User: The target is an excisionase from Hyphomicrobiales, possibly one domain of it: MNTVQNDAVAYSVADAARVSGMGRSTVYNAISAGELKARKLGKRTVVLRTDLEEWLAGAPIYSAETKADCPANRAA

The starting antibody Fv, numbered sequentially along each chain, is: VH: QVQLVQSGGGLVQPGGSLRVSCAASGFTFNDFAMDWVRQAPGKGFEWVGRSIFFRNRVTTEYAASVRGRFTISRHTSEDLLYLELNTVKTEDTAVYFCARLGIIGLPLGGNEESGAIWGQGTMVTVSS VL: DIQMTQSPSSVSASVGDRVIITCRASQGIGFELAWYQQKPGRAPRLLIYDADDLASGVPSRFSGRGSGTEFTLTINSLQPEDFATYYCQQDFGIPLTFGGGTKVEIK

Predicted structure:
């Protein structure tokens, strides 16, 4: 018995930018850098909703102390 | 089975307000971008705006010609899309279509209709 | 905004004819172009998406070609039900924009 998953939602790059509040170029650059997963749907490059949510959740939390005092720079 | 059924419309004076409604069925409404597109009599199409639901928020975009005057609202629990036309002008006279035009996710290889789905259209006439 | 220029604006043709409709984008849009058929008083019907992919239930006499800025819709053997107005539409960018239409009429 095959169960069809109806939660496979994809956005165009333009729509992904709009819903995330990012610029189109920011989303494309993240895809190119491997930071945001993208997929092919036929000829189109799309971003899955779950991958977009994961990318947004993984962004660094802003802190002035984090910028000036990064633990990785010290622990080496 | 997948369909968009519109209601509302009619005659309105310049400067007035009107609401057009669109009821979706046969697909997971909140997973898709929804569009409004209009066609003036004897003319081509003009995109009016888009509504996207993401992370329990509705994001909307508008064509420059209607921004600030028209409002798209999405009632996600009832699968309803609205277009509120305010401060209308005679150039807003058109048939208004709700549509699902975006390529937003469905299972690969599913037996869905071929992406774009259009409502039947609702005539709005702005006459002084 | 991406301007879509469609030609011809009308064509007079007979059943069995081959009809070619051209759409040009003011900037590159990759393959993100759709073709629609519209009959009077009706909503548009999707024929072709992604420039050359046939929509479900659309007869194989319809075909699309192109990428970038130049696109064509071909009807390879015109049938009586094909007399209608045809539109291209880009969905590369917001606002979505449409060609001006091509009316295919019986000769």
């Amino acid at each position: 018995m095959n169960t069809v998953q109806n939660d496979a939602v994809a956005y165009s790059v333009a729509d992904a930018a709009r819903v995330s509040g990012m610029g189109r170029s920011t989303v494309y650059n993240a895809i190119s850098a491997g930071e945001l997963k993208a997929r092919k749907l036929g000829k189109r490059t799309v971003v899955l909703r779950t991958d977009l949510e994961e990318w947004l959740a993984g962004a660094p939390i802003y802190s002035a102390e984090t910028k000036a005092d990064c633990p990785a720079n010290r622990a080496a | 089975q997948v369909q968009l059924v519109q209601s509302g419309g009619g005659l309105v004076q310049p400067g007035g307000s009107l609401r057009v409604s669109c009821a979706a069925s046969g697909f997971t409404f909140n997973d898709f971008a929804m569009d409004w597109v209009r066609q003036a009599p004897g003319k081509g199409f003009e995109w009016v705006g888009r509504s996207i639901f993401f992370r329990n928020r509705v994001t909307t975009e508008y064509a420059a010609s209607v921004r600030g005057r028209f409002t798209i609202s999405r009632h996600t629990s009832e699968d309803l899309l609205y277009l509120e036309l305010n401060t209308v002008k005679t150039e807003d006279t058109a048939v208004y279509f709700c549509a699902r035009l975006g390529i937003i996710g469905l299972p690969l290889g599913g037996n869905e209709e071929s992406g774009a789905i259009w409502g039947q259209g609702t005539m709005v006439t702005v006459s002084s | 905004d991406i301007q879509m220029t469609q030609s011809p604006s009308s064509v007079s043709a007979s059943v069995g004819d081959r009809v070619i409709i051209t759409c040009r984008a003011s900037q590159g849009i990759g393959f993100e172009l759709a073709w629609y058929q519209q009959k009077p008083g009706r909503a548009p019907r999707l024929l072709i998406y992604d420039a050359d992919d046939l929509a479900s239930g659309v007869p194989s006499r319809f075909s699309g070609r192109g990428s970038g800025t130049e696109f064509t819709l071909t009807i390879n053997s015109l049938q009586p039900e094909d007399f209608a107005t045809y539109y291209c539409q880009q969905d590369f960018g917001i606002p979505l924009t449409f060609g001006g239409g091509t009316k295919v009429e019986i000769k």

Advisor: All the structures and binding outcomes here come from computation, not measurement.

User: What does light Ile94Phe do?

Advisor: Light Ile94, in CDR-L3, rests against target Arg18. The mutant is predicted to bind more tightly and becomes the working design. The phenylalanine keeps that contact and adds target Ala14, probably because its broad ring covers more of the helix carrying both.

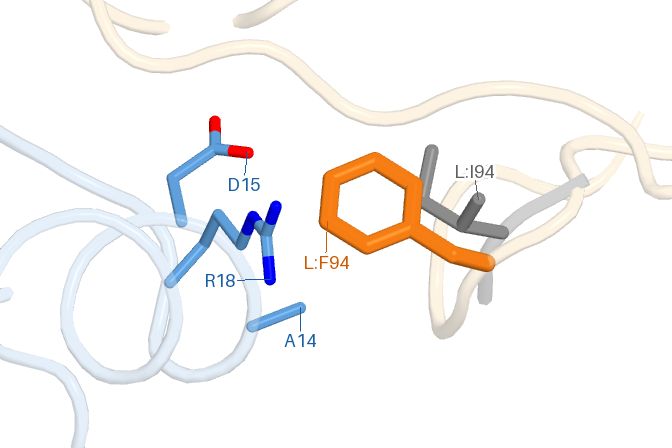
Light Ile94Phe by target Ala14, Asp15 and Arg18, with the old side chain gray, the new one orange and the target blue. These views use one predicted model apiece and draw its polar contacts as dashes; the text goes by what most predictions agree on, which may be fewer bonds.

User: And heavy Leu106Phe, in CDR-H3?

Advisor: The leucine lies against target Leu41. Predicted binding is about the same, so the working design stands. The ring only grazes target Asn6 and Ala8, and its extra bulk seems to find no snug fit.

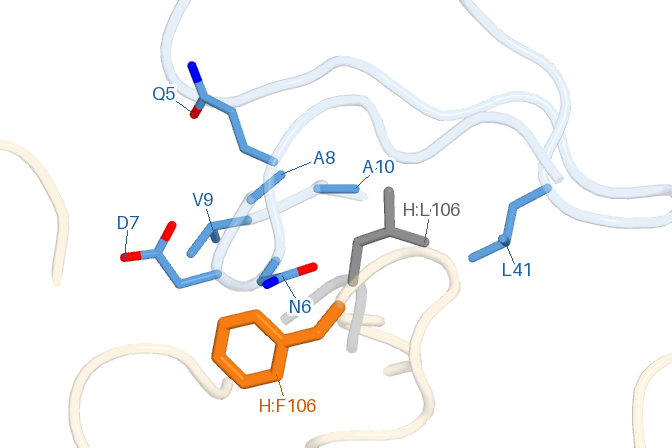
Heavy Leu106Phe near target Asn6, Ala8 and Leu41.

User: What if heavy Leu106Phe comes with heavy Ile52Val and Leu108Val?

Advisor: Besides the Leu106 contact, heavy Ile52 in CDR-H2 touches target Asp15 and Val19, and heavy Leu108 shares a backbone hydrogen bond with target Asn6. This variant is predicted to bind far more weakly and is dropped. It has no reliable pose to inspect. Phe106 alone was neutral, which casts suspicion on the smaller valines or the combination.

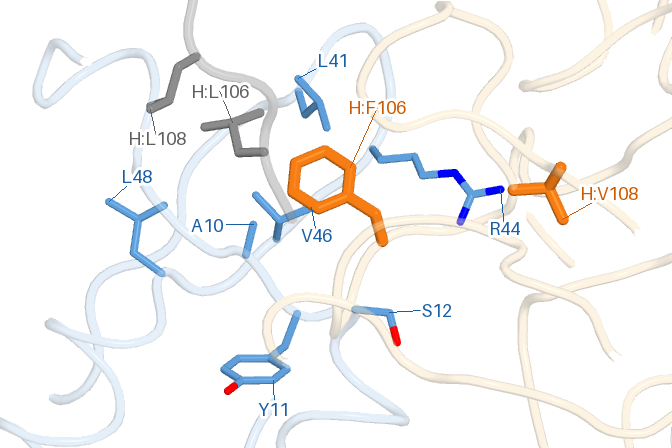
Heavy Leu106Phe and Leu108Val, overlaid on the earlier pose near target Ala10, Leu41 and Val46.

User: How about heavy Ala33Ser, Gly105His and Leu106Phe together?

Advisor: Heavy Ala33, in CDR-H1, brushes target Asp15; heavy Gly105 skims target Ala8, Val9 and Ala10; and heavy Leu106 meets target Leu41. The trio is predicted to stabilize the complex, and all three are kept. Heavy Ser33 hydrogen-bonds to target Asp15, the backbone of heavy Phe53 bonds to target Tyr11, and the two new rings make only light contact. A hydroxyl suits a neighboring carboxylate, but this round cannot credit the serine alone.

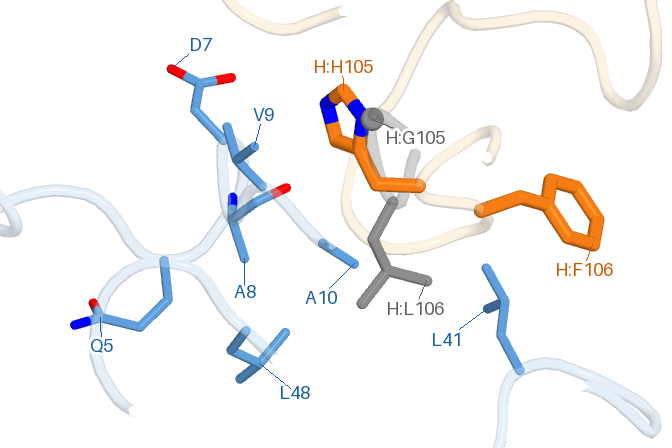
Heavy Leu106Phe and Gly105His near target Ala8, Val9, Ala10 and Leu41.

User: What comes of light Phe31Tyr?

Advisor: This CDR-L1 ring leans on target Lys43. The mutation leaves predicted binding essentially unchanged and is not adopted. Tyrosine makes the same contact, and its hydroxyl apparently finds no partner.

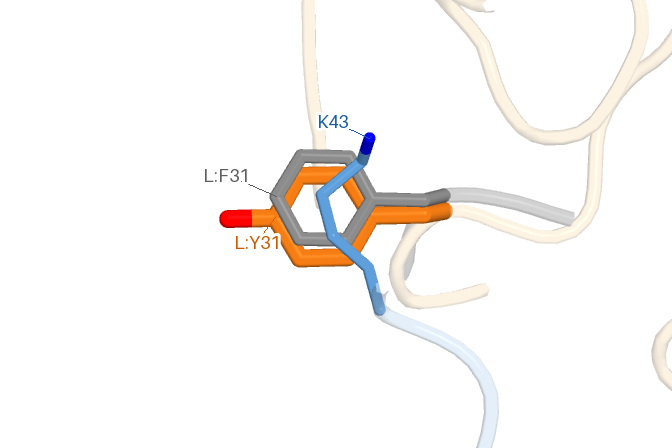
Light Phe31Tyr beside target Lys43.

User: And heavy Phe54Leu?

Advisor: Heavy Phe54, in CDR-H2, nestles among target Tyr11, Val19, Arg49, Leu52, Glu53 and Leu56. With leucine the design is predicted to bind more weakly, so phenylalanine stays. Contact with target Leu52 and Leu56 disappears, suggesting that the smaller side chain underfills this largely hydrophobic pocket.

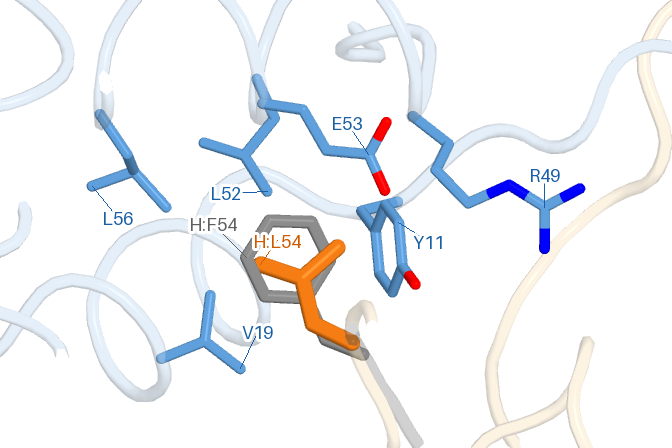
Heavy Phe54Leu among target Tyr11, Val19, Leu52 and Leu56.

User: What about going back with light Phe94Ile?

Advisor: The ring currently spans target Ala14 and Arg18. Reverting is predicted to destabilize the complex and is rejected. Isoleucine reaches only Arg18, and the backbone of heavy Thr60 loses its hydrogen bond to that arginine. The ring may both cover the helix and help position the arginine.

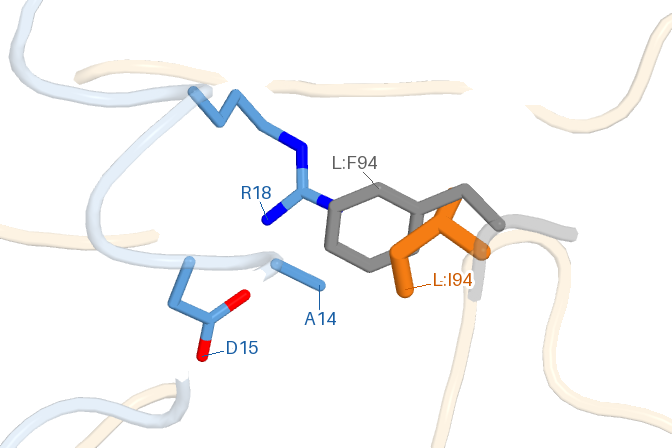
Light Phe94Ile near target Ala14 and Arg18.

User: How do heavy Ser33Asp, heavy Asn56Asp and light Phe94Tyr fare as a set?

Advisor: Heavy Ser33 bonds to target Asp15, heavy Asn56 in CDR-H2 has no lasting target contact, and light Phe94 covers target Ala14 and Arg18. The set is predicted to bind far more weakly and is discarded. No dependable pose emerges. An aspartate at heavy 33 would plausibly repel target Asp15, though the other mutations may contribute.

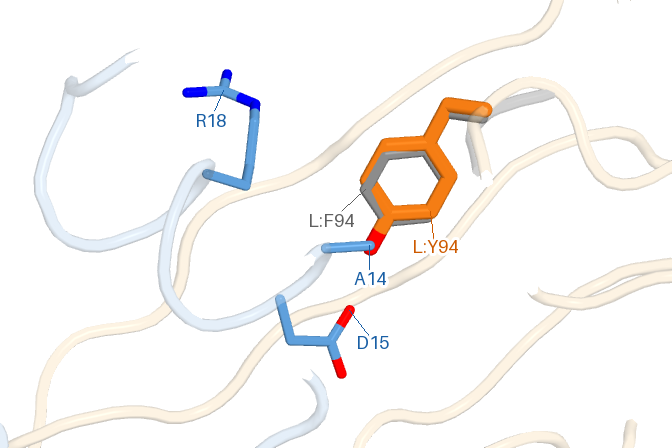
Light Phe94Tyr, overlaid on the earlier pose by target Ala14, Asp15 and Arg18.

User: What happens with heavy Ile104Gly?

Advisor: This CDR-H3 isoleucine makes only glancing contact with target Leu41. The glycine version is predicted to bind more tightly and becomes the working design. Its backbone hydrogen-bonds to that of target Ala10. Heavy Ile103 gains contact with target Ala10 and Tyr11, and heavy Phe106 with target Val46, although heavy Asp31 loses its salt bridge to target Arg49. Removing the side chain probably lets the loop settle against the target's strand.

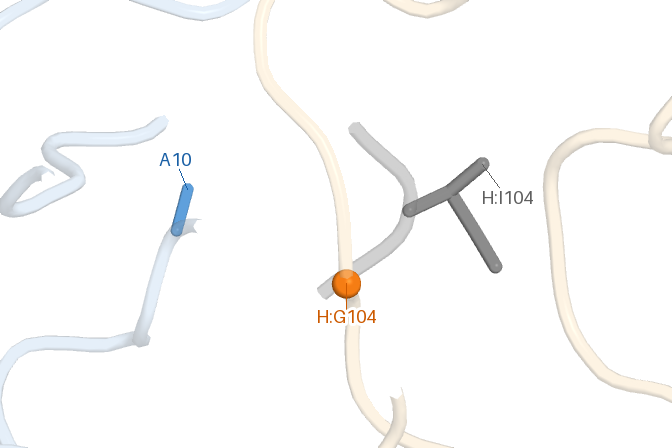
Heavy Ile104Gly by target Ala10, with the old binder overlaid on the new pose.

User: And heavy Phe106Leu with light Asp91Val and Phe92Pro?

Advisor: Heavy Phe106 now pairs its backbone with target Ala8 and contacts target Arg39, Leu41, Val46 and Leu48. In CDR-L3, light Asp91 forms a salt bridge with target Arg44, while light Phe92 lies against target Arg24 and bonds to it through the backbone. Together the mutations are predicted to destabilize the complex severely, and none is kept. Without a trustworthy pose, the cause is uncertain: valine removes a charge partner, proline constrains the backbone, and leucine offers less surface.

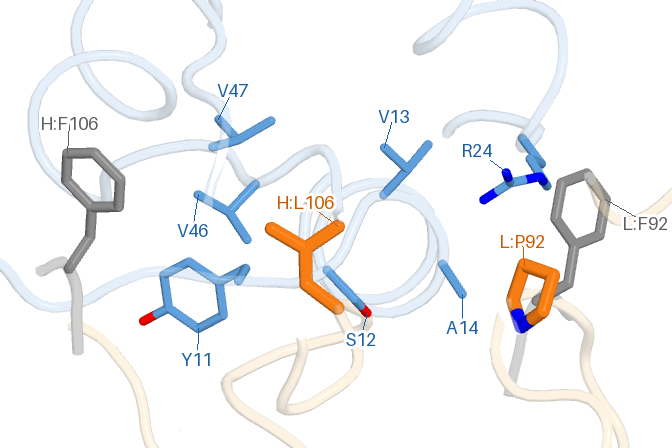
Heavy Phe106Leu and light Phe92Pro, overlaid on the earlier pose near target Arg24 and Val46.

User: What does light Phe92Glu do alone?

Advisor: It replaces the ring lying against target Arg24. The predicted complex is about as stable as before, so phenylalanine remains. Glutamate keeps the backbone bond to Arg24 and adds a hydrogen bond to target Tyr28, while light Glu32 loses a salt bridge to Arg24. The gains and losses may cancel.

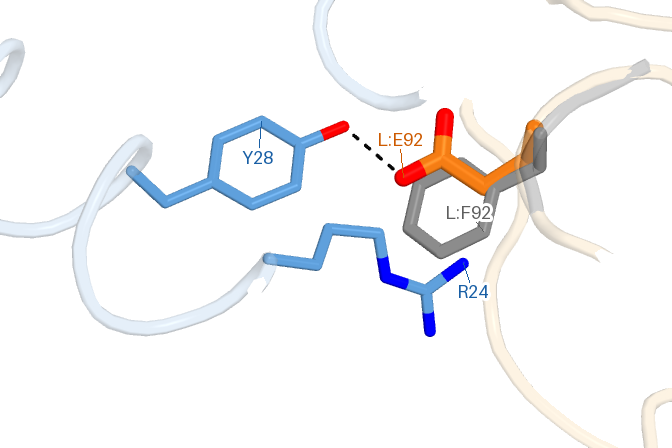
Light Phe92Glu near target Arg24 and Tyr28.

User: And light Phe94Val?

Advisor: Here the ring over target Ala14 and Arg18 gives way to a small branched group. The variant is predicted to bind more weakly and is set aside. Valine holds no consistent target contact, and the bridge from light Glu32 to target Arg24 is lost. Like isoleucine, it seems too short to span the patch.

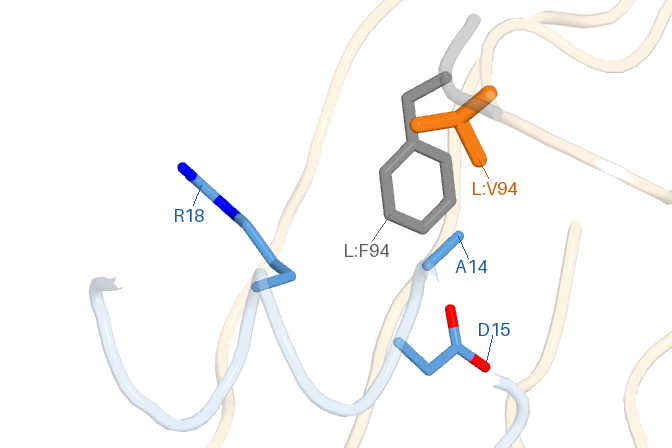
Light Phe94Val near target Ala14 and Arg18.

User: How does heavy Gly104Tyr turn out?

Advisor: The glycine pairs its backbone with target Ala10. Tyrosine is predicted to destabilize the complex, so glycine stays. The ring reaches target Leu41 and Arg44, and heavy Asp31 regains its bridge to target Arg49. However, the Ala10 bond goes, as do contacts from heavy Ile103 to target Val46 and heavy Leu108 to target Leu41. As with isoleucine, bulk here probably holds the loop off the strand.

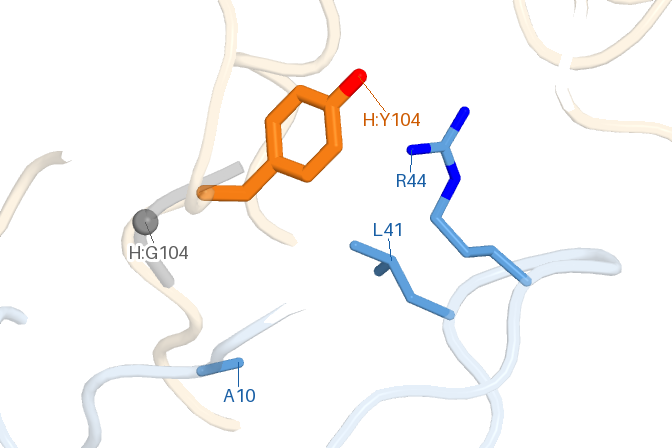
Heavy Gly104Tyr near target Ala10, Leu41 and Arg44.

User: What about heavy Asp31Gly, in CDR-H1?

Advisor: The aspartate sits against target Val9. Without it the design is predicted to bind more weakly, and the mutation is rejected. Glycine gains a backbone bond to target Asn6, but heavy Gly104 and Phe106 lose theirs to target Ala10 and Ala8, and heavy Arg50 loses close contact with target Asp15. The aspartate may help keep the target's strand aligned with CDR-H3.

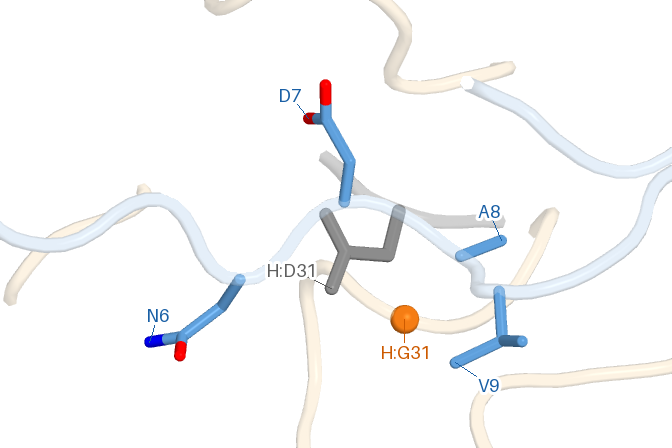
Heavy Asp31Gly near target Asn6 and Val9.

User: And heavy Leu108Val with light Phe31Asp?

Advisor: Heavy Leu108 now touches target Leu41, and light Phe31 touches target Lys43. The pair makes little difference to predicted binding and is not carried forward. The valine pairs its backbone with target Ala8 and also contacts Ala10 and Leu41; the aspartate still meets Lys43, without a salt bridge. Heavy Gly104 gains bonds to target Ser12, while heavy Arg50, Ile52 and Ile103 each lose a contact. The interface seems to rearrange without net benefit.

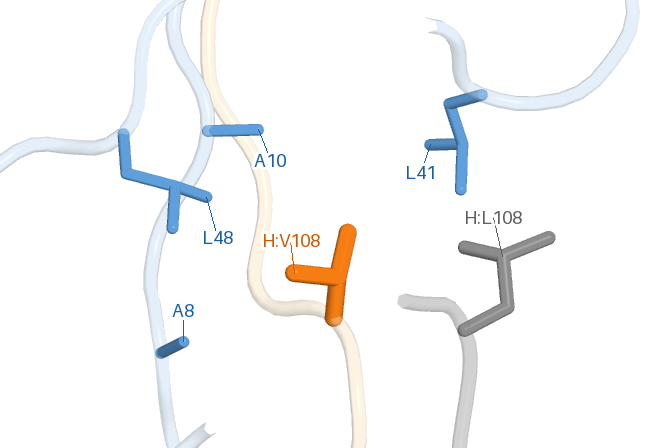
Heavy Leu108Val near target Ala8, Ala10 and Leu41.

User: What is the effect of heavy Arg50Lys?

Advisor: This CDR-H2 arginine lies against target Asp15 and forms a salt bridge with it. Lysine is predicted to bind far more weakly, so arginine is retained. Lysine makes the same contacts, which leaves the drop unexplained. Arginine's flat guanidinium group can donate more hydrogen bonds, and that geometry might matter beyond charge.

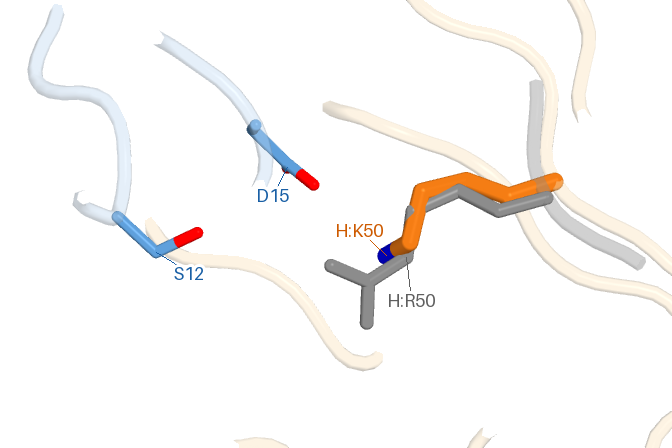
Heavy Arg50Lys near target Ser12 and Asp15.

User: How about heavy Arg55Pro with Phe106Leu?

Advisor: Heavy Arg55, in CDR-H2, rests against target Glu53, and heavy Phe106 contacts target Arg39, Leu41, Val46 and Leu48. The pair is predicted to destabilize the complex greatly and is dropped. Proline meets target Arg49, which heavy Phe54 stops touching, and heavy Arg57 bonds to the backbone of target Val19. The leucine keeps its backbone bond to target Ala8 but touches only Ala8 and Leu41. A distorted CDR-H2, thinner hydrophobic contact or both could be responsible.

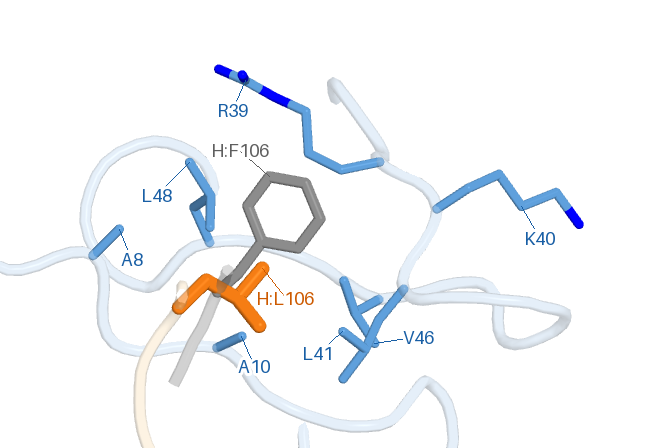
Heavy Phe106Leu near target Ala8, Leu41, Val46 and Leu48.

User: And heavy Arg55Gly with Pro107Val?

Advisor: Heavy Arg55 touches target Glu53, while heavy Pro107, in CDR-H3, grazes target Asp7. This variant is predicted to bind more tightly and becomes the working design. Glycine has no persistent target contact, and valine only brushes target Asn6 and Asp7. Elsewhere, heavy Asp31 regains its bridge to target Arg49, heavy His105 bonds to target Asp7, and heavy Phe106 gains contact with target Ala8 while losing Val46. Heavy Leu108 leaves target Leu41. Both loops may settle more freely, but neither mutation is isolated.

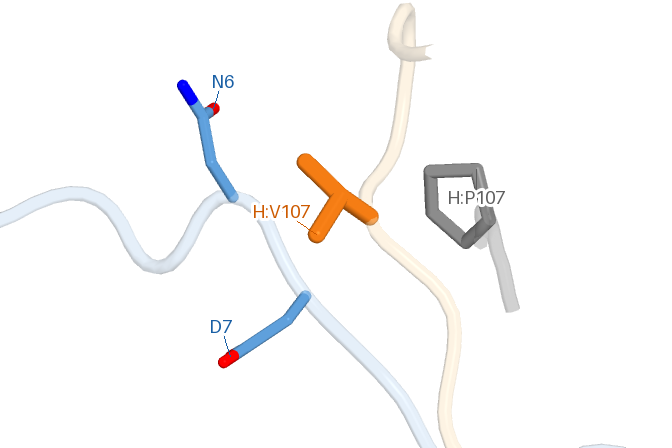
Heavy Pro107Val near target Asn6 and Asp7, with the old binder overlaid on the new pose.

User: Which design is best overall?

Advisor: That last one, which has a confidently modelled interface and is predicted to bind far more tightly than the start. It carries light Ile94Phe and heavy Ala33Ser, Arg55Gly, Ile104Gly, Gly105His, Leu106Phe and Pro107Val: VH: QVQLVQSGGGLVQPGGSLRVSCAASGFTFNDFSMDWVRQAPGKGFEWVGRSIFFGNRVTTEYAASVRGRFTISRHTSEDLLYLELNTVKTEDTAVYFCARLGIGHFVLGGNEESGAIWGQGTMVTVSS VL: DIQMTQSPSSVSASVGDRVIITCRASQGIGFELAWYQQKPGRAPRLLIYDADDLASGVPSRFSGRGSGTEFTLTINSLQPEDFATYYCQQDFGFPLTFGGGTKVEIK

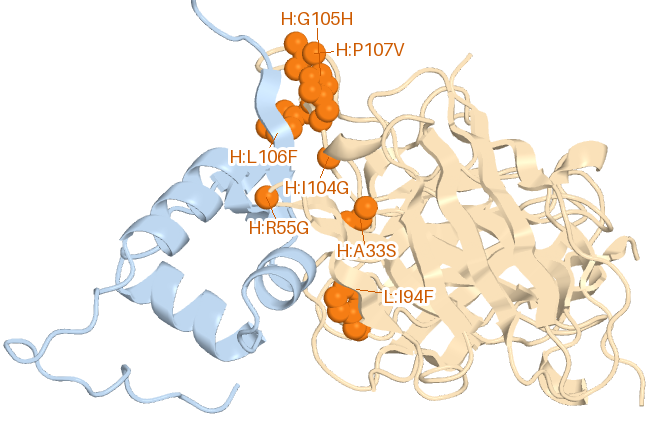
The final complex, with the target pale blue, the binder pale orange and side chains that differ from the start as orange spheres.

User: What does this target want from a binder?

Advisor: The predictions favor a CDR-H3 that runs along target Asn6 to Ala10, making backbone bonds from heavy 104, 106 and 108. That means glycine at heavy 104, flanked by hydrophobic Ile103 and Phe106, though the latter's ring shows no benefit on its own. They also favor phenylalanine at heavy 54, filling the pocket by target Leu52 and Leu56, and at light 94, covering target Ala14 and Arg18.

Among polar residues, they favor arginine specifically at heavy 50, joined at target Asp15 by the hydroxyl of heavy Ser33, and aspartate at heavy 31, by target Val9 and Arg49. Light Asp50, Asp52, Asp53 and Asp91 pair with target Lys43 and Arg44, though none is tested singly. Light 31 and 92 appear more tolerant.

The predictions argue against bulk at heavy 104, smaller aliphatic side chains at heavy 54 or light 94, lysine at heavy 50 and glycine at heavy 31. Less certainly, since these appear only in combinations, they disfavor an acid facing target Asp15 and proline at heavy 55 or light 92.